# Shaping a minibinder against TsaE

The target is TsaE from Gammaproteobacteria, a protein that helps make the tRNA modification threonylcarbamoyladenosine. The binding site spans several strands, the neighbouring loops and a short stretch of helix.

Target sequence: MTETHHLADEAETLAFGQVLAGRLEQGGVVYLSGDLGAGKTTLVRGILRAFGFTGRVKSPSYGLIESYELDGLTVHHLDLYRLGHGEEIEYLGLEDLFHGPTLLLIEWPEKGQGYLPAATTVIHLADRVDGGRVLSLAKPGGERREDGKGKREKGKSL

Starting binder: NEEEKKEILRELNDLITQLAELELEIIVKMAVYAFGGNDEVAEELQELKEKARKVKEKIKELAKEL

Here is the predicted structure of the unmutated complex.
Amino acid sequence: MTETHHLADEAETLAFGQVLAGRLEQGGVVYLSGDLGAGKTTLVRGILRAFGFTGRVKSPSYGLIESYELDGLTVHHLDLYRLGHGEEIEYLGLEDLFHGPTLLLIEWPEKGQGYLPAATTVIHLADRVDGGRVLSLAKPGGERREDGKGKREKGKSL
Amino acid sequence: NEEEKKEILRELNDLITQLAELELEIIVKMAVYAFGGNDEVAEELQELKEKARKVKEKIKELAKEL
Repeated sequence: MTETHHLADEAETLAFGQVLAGRLEQGGVVYLSGDLGAGKTTLVRGILRAFGFTGRVKSPSYGLIESYELDGLTVHHLDLYRLGHGEEIEYLGLEDLFHGPTLLLIEWPEKGQGYLPAATTVIHLADRVDGGRVLSLAKPGGERREDGKGKREKGKSL
Repeated sequence: NEEEKKEILRELNDLITQLAELELEIIVKMAVYAFGGNDEVAEELQELKEKARKVKEKIKELAKEL
């Protein structure tokens, strides 16, 4: 199932991150793709704020990972922009990060192709020429099919 | 003029939406490839990347008309 959202500005990108947090409170692996400045880190900030983080959020491009303990959920924010080789991910020990409810938010996932855990949510952000952004979202391998006509014809039209 | 500019901007945003859909599809295929990919998935990724490259070129060319 694919969702598309038009976000008018940075404030709407932040707000959408807060909406997404409600879908991510049980954990998961989120791939965040898009060009520099497309709003990936702003979306992460919105998600973290919804989980109660009130500090400054910046992308951990040099350290690769920044971790947050937020009310029973551990959130790891990864930025692979400066990743030299995918094998470097093995040294992060990602398998060891899953203790209890855990959420991974991975910027530039294509840099780690072949070495990342499978995504439970994939997001792409792109700038529009007239301002704002297009956010596209999918859940790879999910069972839930699109029933975007609301509850009109459950089971028949789907 | 302003009417031509509005039409060009609309066309650019349509292409940007098309590109965004391709880029999402690429990332979805990449996620599948990480845990069980094969030569067919790798070939599909290359085809999608080529489609995305062509849309990017269309955006670049159309933007010159602004």

The binder is a helical minibinder of 66 residues. Every structure here is computed, and every verdict on binding is inferred from those structures, with nothing measured. Each round makes one or more replacements in the binder and compares the result with the current lead, initially the starting design.

## Round 1

The replacement is Y to F at position 33, in the first helix, where the tyrosine grazes target Q113. Predicted affinity is essentially unchanged, and the lead stays. F33 has no stable contact with the target, so the hydroxyl seems to matter little.

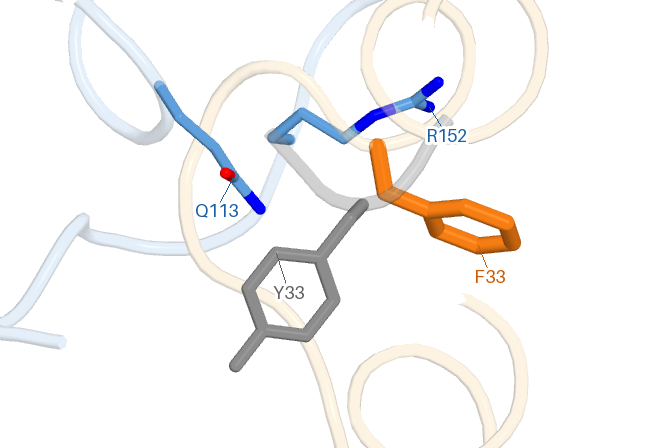
Y to F at position 33 near target Q113 and R152, with the old side chain gray, the new one orange and target residues blue. The close-ups each come from a single predicted structure, whose polar contacts are dashed; the text follows the consensus of the predictions, so the two can differ.

## Round 2

Two first-helix residues change: I to V at position 16, which rests on target R128, and E to P at position 23, which rests on target H124. The pair is predicted to weaken binding and is dropped. The model cannot place this variant reliably. Proline disrupts helices and valine offers less surface, so either could contribute.

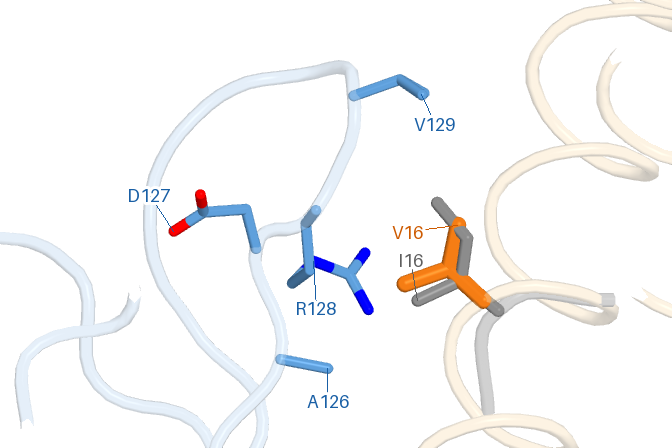
I to V at position 16, overlaid on the lead's pose, with target A126, D127, R128 and V129.

## Round 3

This round combines N to Y at position 13, A to L at position 31 and F to Y at position 35. Binder N13 packs on target R128 and hydrogen-bonds to D130 and the V129 backbone. Binder A31 touches target Y31, and binder F35 touches target A118.

The variant ranks lower and is set aside, with no dependable binding geometry. Crowding or lost hydrogen bonds are plausible causes, but the replacements cannot be judged separately.

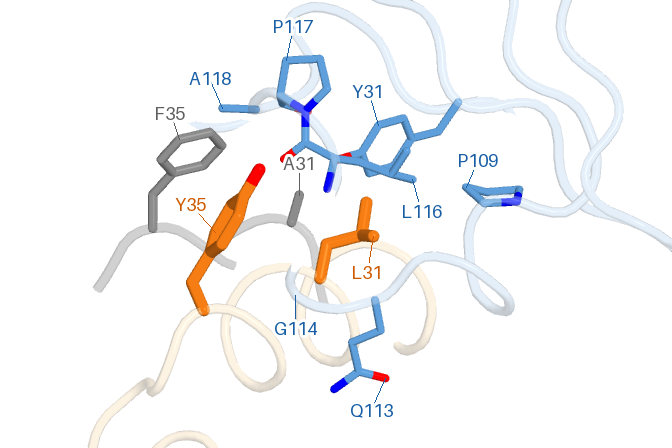
F to Y at position 35 and A to L at position 31, overlaid on the lead's pose, near target Y31, Q113 and A118.

## Round 4

E to K at position 23 reverses the charge of the side chain lying against target H124. Predicted affinity falls, so the glutamate stays. The variant's placement is uncertain, but an acid may suit this histidine better than a positive charge does.

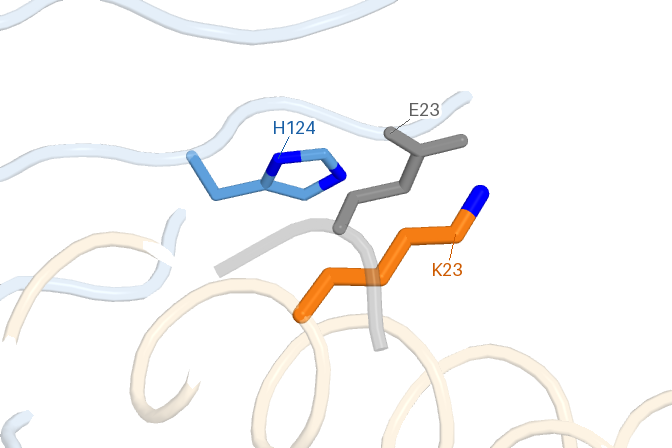
E to K at position 23 beside target H124.

## Round 5

N to S at position 13 shortens the residue that hydrogen-bonds to the target's V129 and D130. This is expected to reduce affinity and is not kept. No trustworthy pose emerges. Serine is polar too, so asparagine's reach and amide geometry probably matter.

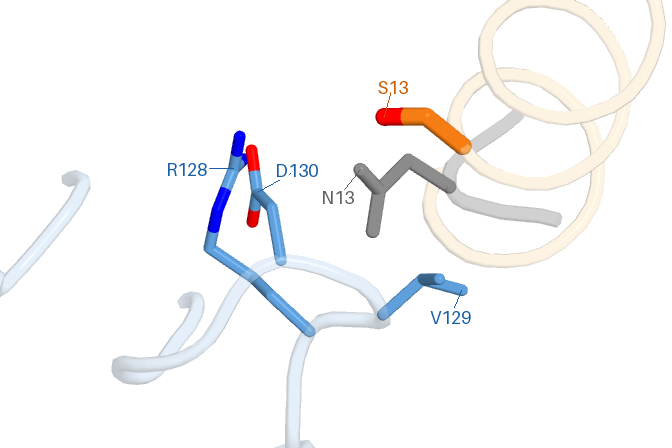
N to S at position 13 with target R128, V129 and D130.

## Round 6

Next comes L to R at position 12, where leucine lies against target V129. The design ranks lower, leaving the lead in place. Its docking is unresolved, though a charged group is plausibly a poor partner for valine here.

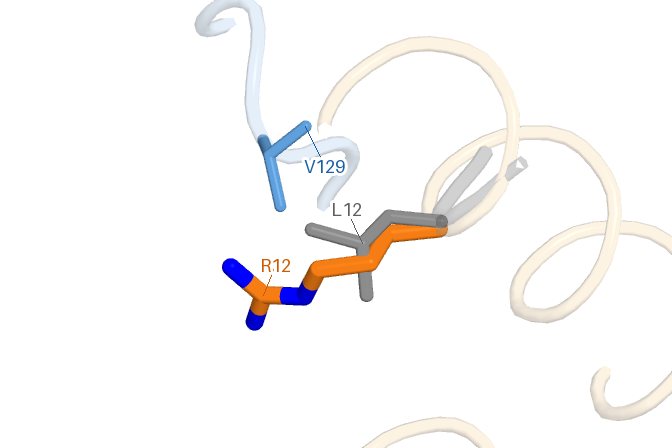
L to R at position 12 beside target V129.

## Round 7

The same leucine on target V129 changes again, with L to W at position 12. Predicted affinity holds steady, and leucine is retained. W12 still packs on V129. Taken with arginine, this suggests that the position needs hydrophobic surface and tolerates extra size.

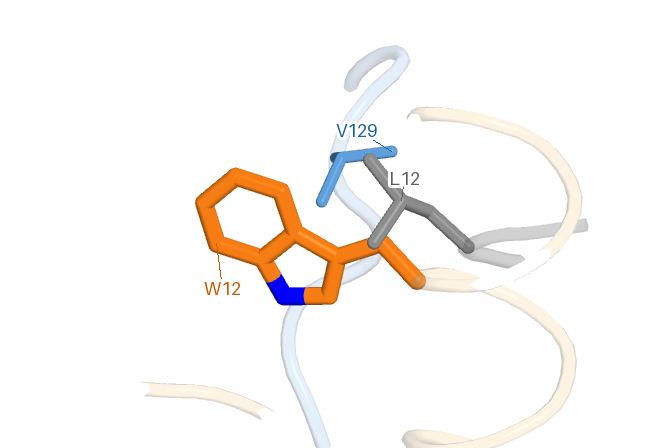
L to W at position 12 beside target V129.

## Round 8

The replacements are N to W at position 13, which faces the target's R128–D130 loop, and I to W at position 27, which packs on target Y31, S33 and V122. Together they are predicted to weaken binding and are discarded. The model finds no convincing arrangement. Losing the amide, overfilling the space at 27, or both could be responsible.

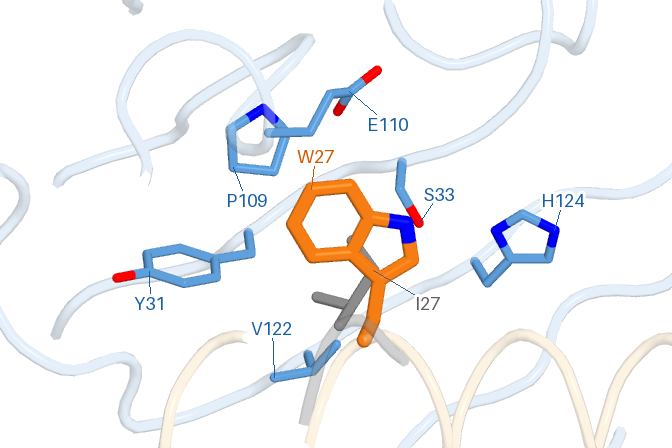
I to W at position 27 among target Y31, S33, P109 and V122.

## Round 9

The middle of the first helix receives A to P at position 20, E to G at position 23 and L to A at position 24. A20 skims target H124, A126, V134 and S136, while E23 lies on H124. L24 covers target V122–H124 and S136–A138.

Predicted affinity falls, and the lead is unchanged. The pose is again uncertain. Proline and glycine both destabilize helices and alanine removes packing surface, so no single cause stands out.

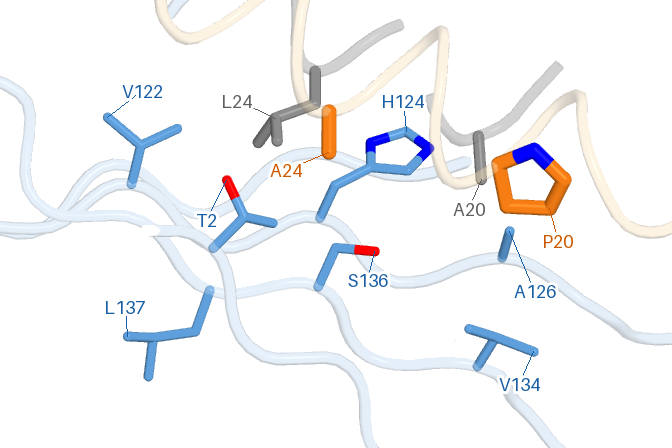
L to A at position 24 and A to P at position 20 facing target V122, H124, V134 and S136.

## Round 10

L to V at position 24 trims the side chain spanning target V122–H124 and S136–A138. This is predicted to strengthen binding, and the variant becomes the current lead.

V24 keeps those neighbours except L137. Binder T17 now packs on target V134, while binder M30 leaves target E110. A compact hydrophobic side chain may let the helix settle better against the strands.

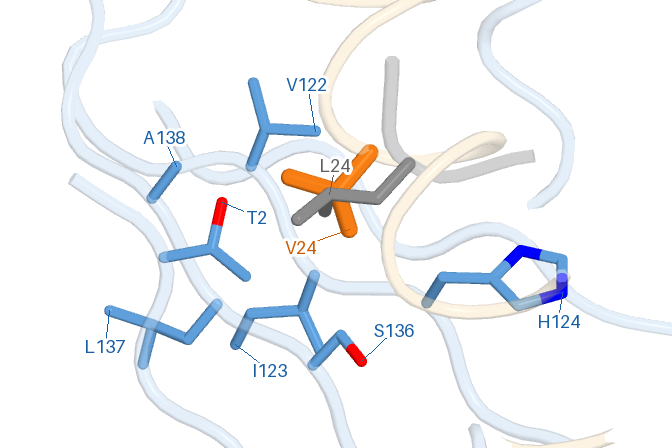
L to V at position 24 over target V122–H124 and S136–A138.

## Round 11

F to K at position 35 replaces the ring resting on target A118, at the end of the first helix. The variant ranks higher and takes over as lead. K35 makes no persistent target contact in this model, so contacts do not explain the gain. A polar residue may simply suit this edge better.

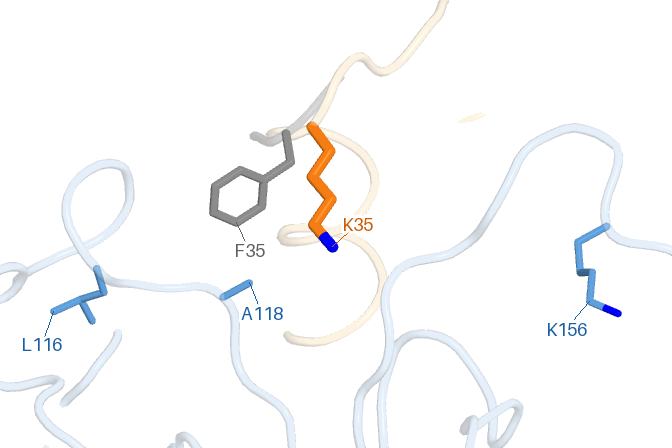
F to K at position 35 near target L116, A118 and K156.

## Round 12

This round pairs L to K at position 9, which packs on target V129, with A to S at position 31, which by now has no regular target contact. The pair is expected to enhance affinity, and both are carried forward.

K9 still packs on V129, presumably through its carbon chain, and S31 brushes target P140. These modest differences do not show which replacement helps.

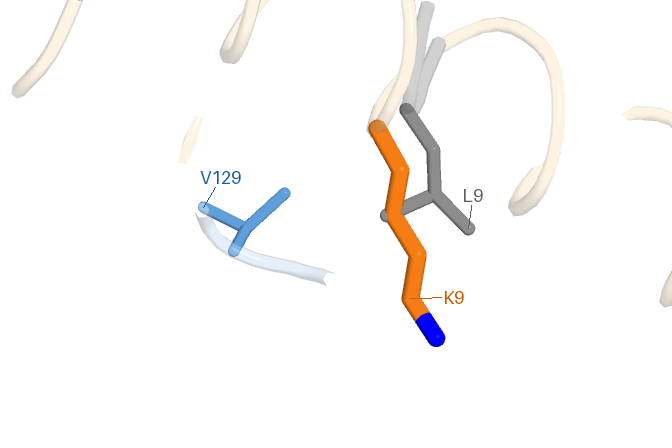
L to K at position 9 beside target V129.

## Round 13

I to L at position 27 moves the branch point of a side chain that currently touches target Y31 and V122. Predicted affinity rises, making this the new lead.

The binder shifts, and L27 adds target S33 to its neighbours. Binder S31 gains a hydrogen bond to the target's A119 backbone, and binder M30 regains E110. Binder V24 trades V122 and I123 for L137, while binder T17 leaves V134. Leucine's shape seems to allow a better seating of the whole helix.

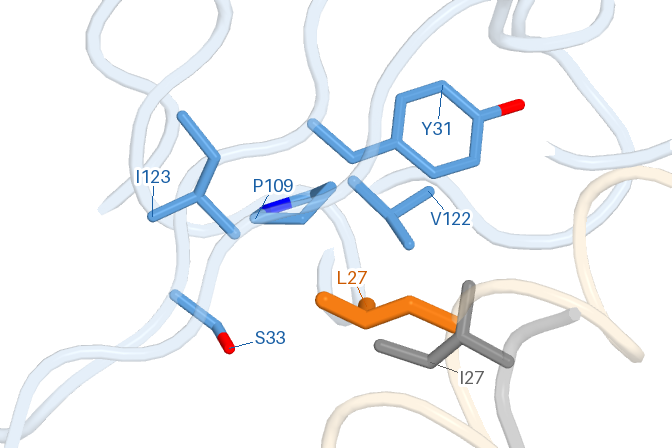
I to L at position 27 among target Y31, S33 and V122.

## Round 14

The second helix receives D to E at position 39, A to L at position 42 and K to R at position 49. Of the old residues, only K49 engages the target steadily, hydrogen-bonding to Q113. The combination is predicted to strengthen binding, and all three join the lead.

R49 keeps the hydrogen bond, L42 lightly touches Q113, and E39 makes no lasting contact. Better cover of Q113 or a steadier helix might explain the gain, but no replacement is tested alone.

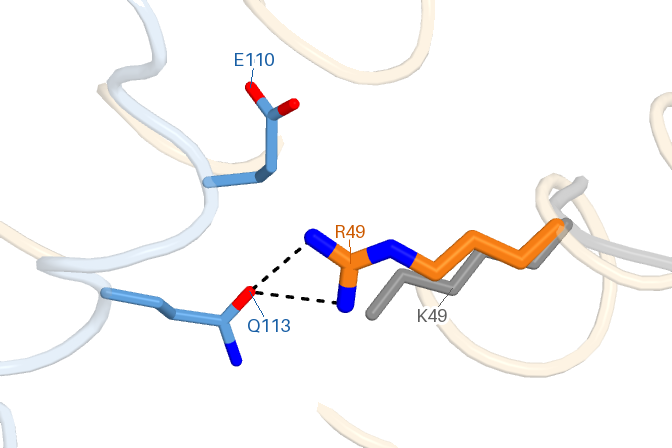
K to R at position 49 near target E110 and Q113.

## Round 15

Here L to E at position 27, on target Y31, S33 and V122, accompanies G to N at position 36, a loop residue without stable target contacts. The variant ranks lower and is not adopted.

E27 keeps Y31 and V122 but loses S33, and N36 stays unengaged. Binder Y33 and K35 lose the contacts they have in the lead with target G114 and A118. A charge in a largely hydrophobic patch is a likely cost, though the loop change may contribute.

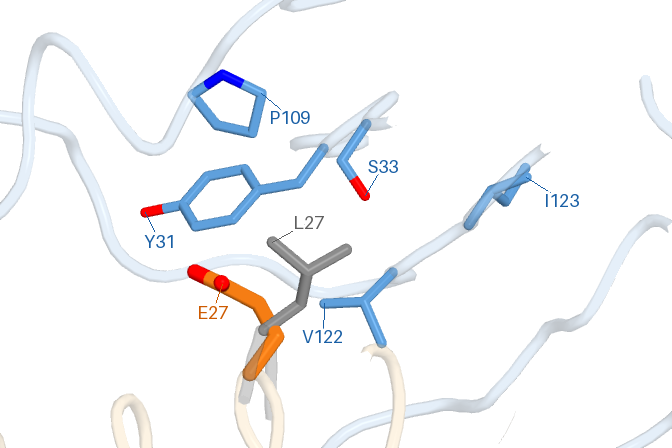
L to E at position 27 among target Y31, S33 and V122.

## Round 16

M to K at position 30 alters the residue packed on target Y31, P109, E110 and Q113. This is expected to reduce affinity, so methionine stays.

K30 retains only Q113. Binder L27 loses target Y31 and S33, and binder S31 stops packing on target A119. New packing by binder T17, E21 and V24 apparently cannot compensate. Methionine's uncharged, flexible chain probably suits the tyrosine and proline surfaces better.

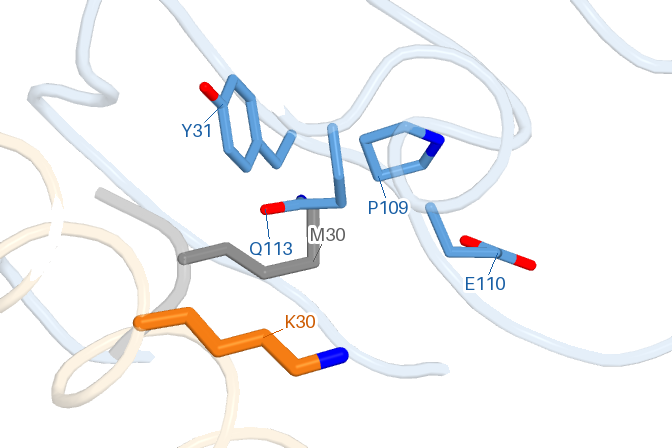
M to K at position 30 with target Y31, P109, E110 and Q113.

## Round 17

The replacements are I to T at position 16, A to H at position 20 and L to E at position 27. I16 now only skims target A126–V129 and V134, A20 skims H124, V134 and S136, and L27 packs on Y31, S33 and V122. Predicted affinity falls sharply, and the lead stands.

H20 hydrogen-bonds to target H124 and S136, and E27 hydrogen-bonds to target S33 but leaves Y31. T16 just reaches target D127. Meanwhile binder K9 and N13 lose their hold on the target's R128 and V129. The new hydrogen bonds may not repay the cost of burying polar groups and releasing that loop.

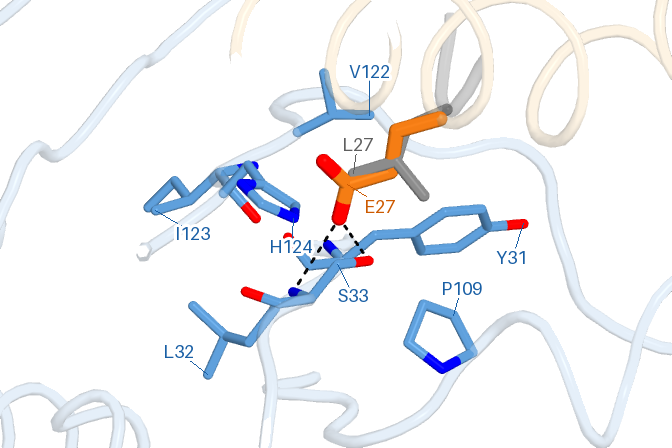
L to E at position 27 near target Y31, S33, V122 and H124.

## Round 18

K to E at position 35, now resting on target A118, is paired with G to N at position 36, in the loop and without steady contact. The variant ranks about level with the lead, which is kept.

E35 only grazes A118, N36 remains unengaged, and binder I16 packs on target R128. This edge seems to accept either charge. The tolerance of N36 here also points, without proof, to E27 as the problem in round 15.

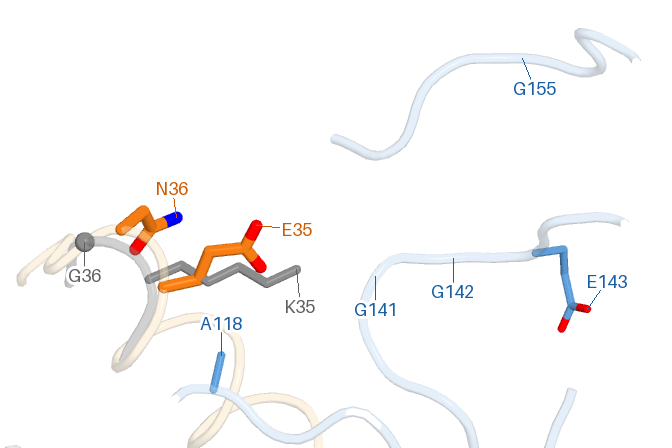
K to E at position 35 and G to N at position 36 near target A118 and G141–E143.

## Round 19

V to G at position 24 removes the side chain on target S136–A138, and L to F at position 27 enlarges the one on target Y31, S33 and V122. The pair is predicted to weaken binding greatly and is dropped.

G24 makes only glancing contacts. F27 extends to target P109 and E110, while binder M30 loses target Y31 and P109 and binder S31 stops packing on A119. Binder T17, A20 and V28 gain contacts nonetheless. The ring may displace methionine and glycine may leave a gap, but their effects cannot be separated.

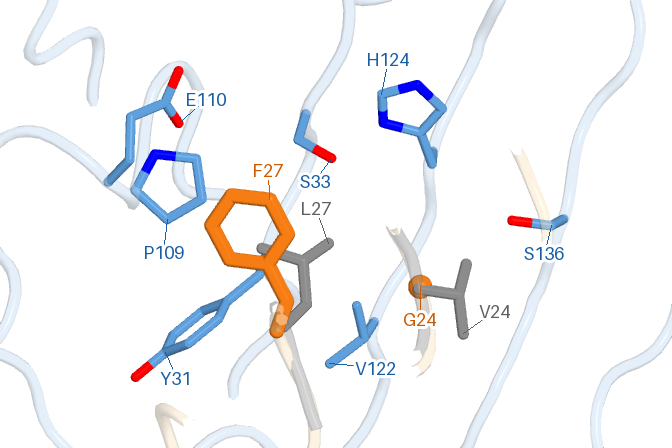
L to F at position 27 and V to G at position 24 facing target Y31, P109, V122 and S136.

## The final design

The best design is the lead from round 14, which ranks far higher than the start and has a confidently predicted interface. It carries K9, V24, L27, S31, K35, E39, L42 and R49.

Final binder: NEEEKKEIKRELNDLITQLAELEVEILVKMSVYAKGGNEEVLEELQELREKARKVKEKIKELAKEL

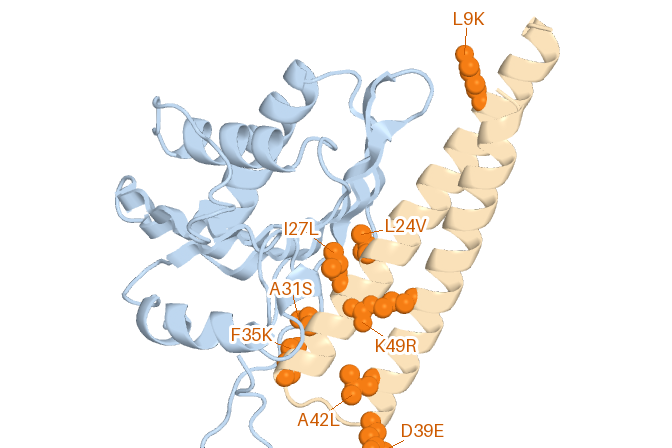
The final complex, with the target pale blue, the binder pale orange and side chains that differ from the start as orange spheres.

## What this target wants

The predictions favor a continuous helix with a well-fitted hydrophobic centre. That means valine at binder position 24 on target S136–A138, leucine at 27 on target Y31, S33 and V122, and methionine at 30 on target Y31, P109, E110 and Q113. Binder V28 extends this surface to target P140.

At the target's R128–V129 loop, they favor a hydrophobic residue at binder position 12 and asparagine at 13. Glutamate is preferred at 23, against target H124. The final model also has hydrogen bonds from binder E21 to target T4, S31 to the A119 backbone and R49 to Q113, though none is tested alone. Position 35 does better with lysine than phenylalanine and appears to accept glutamate.

The predictions argue against arginine at 12, serine at 13 and lysine at 23 or 30. Glutamate or large rings at 27, large rings at 13, and proline or glycine in mid-helix also look unfavorable, although they appear only alongside other replacements. At the centre of this interface, fit seems to count for more than extra bulk or extra hydrogen bonds.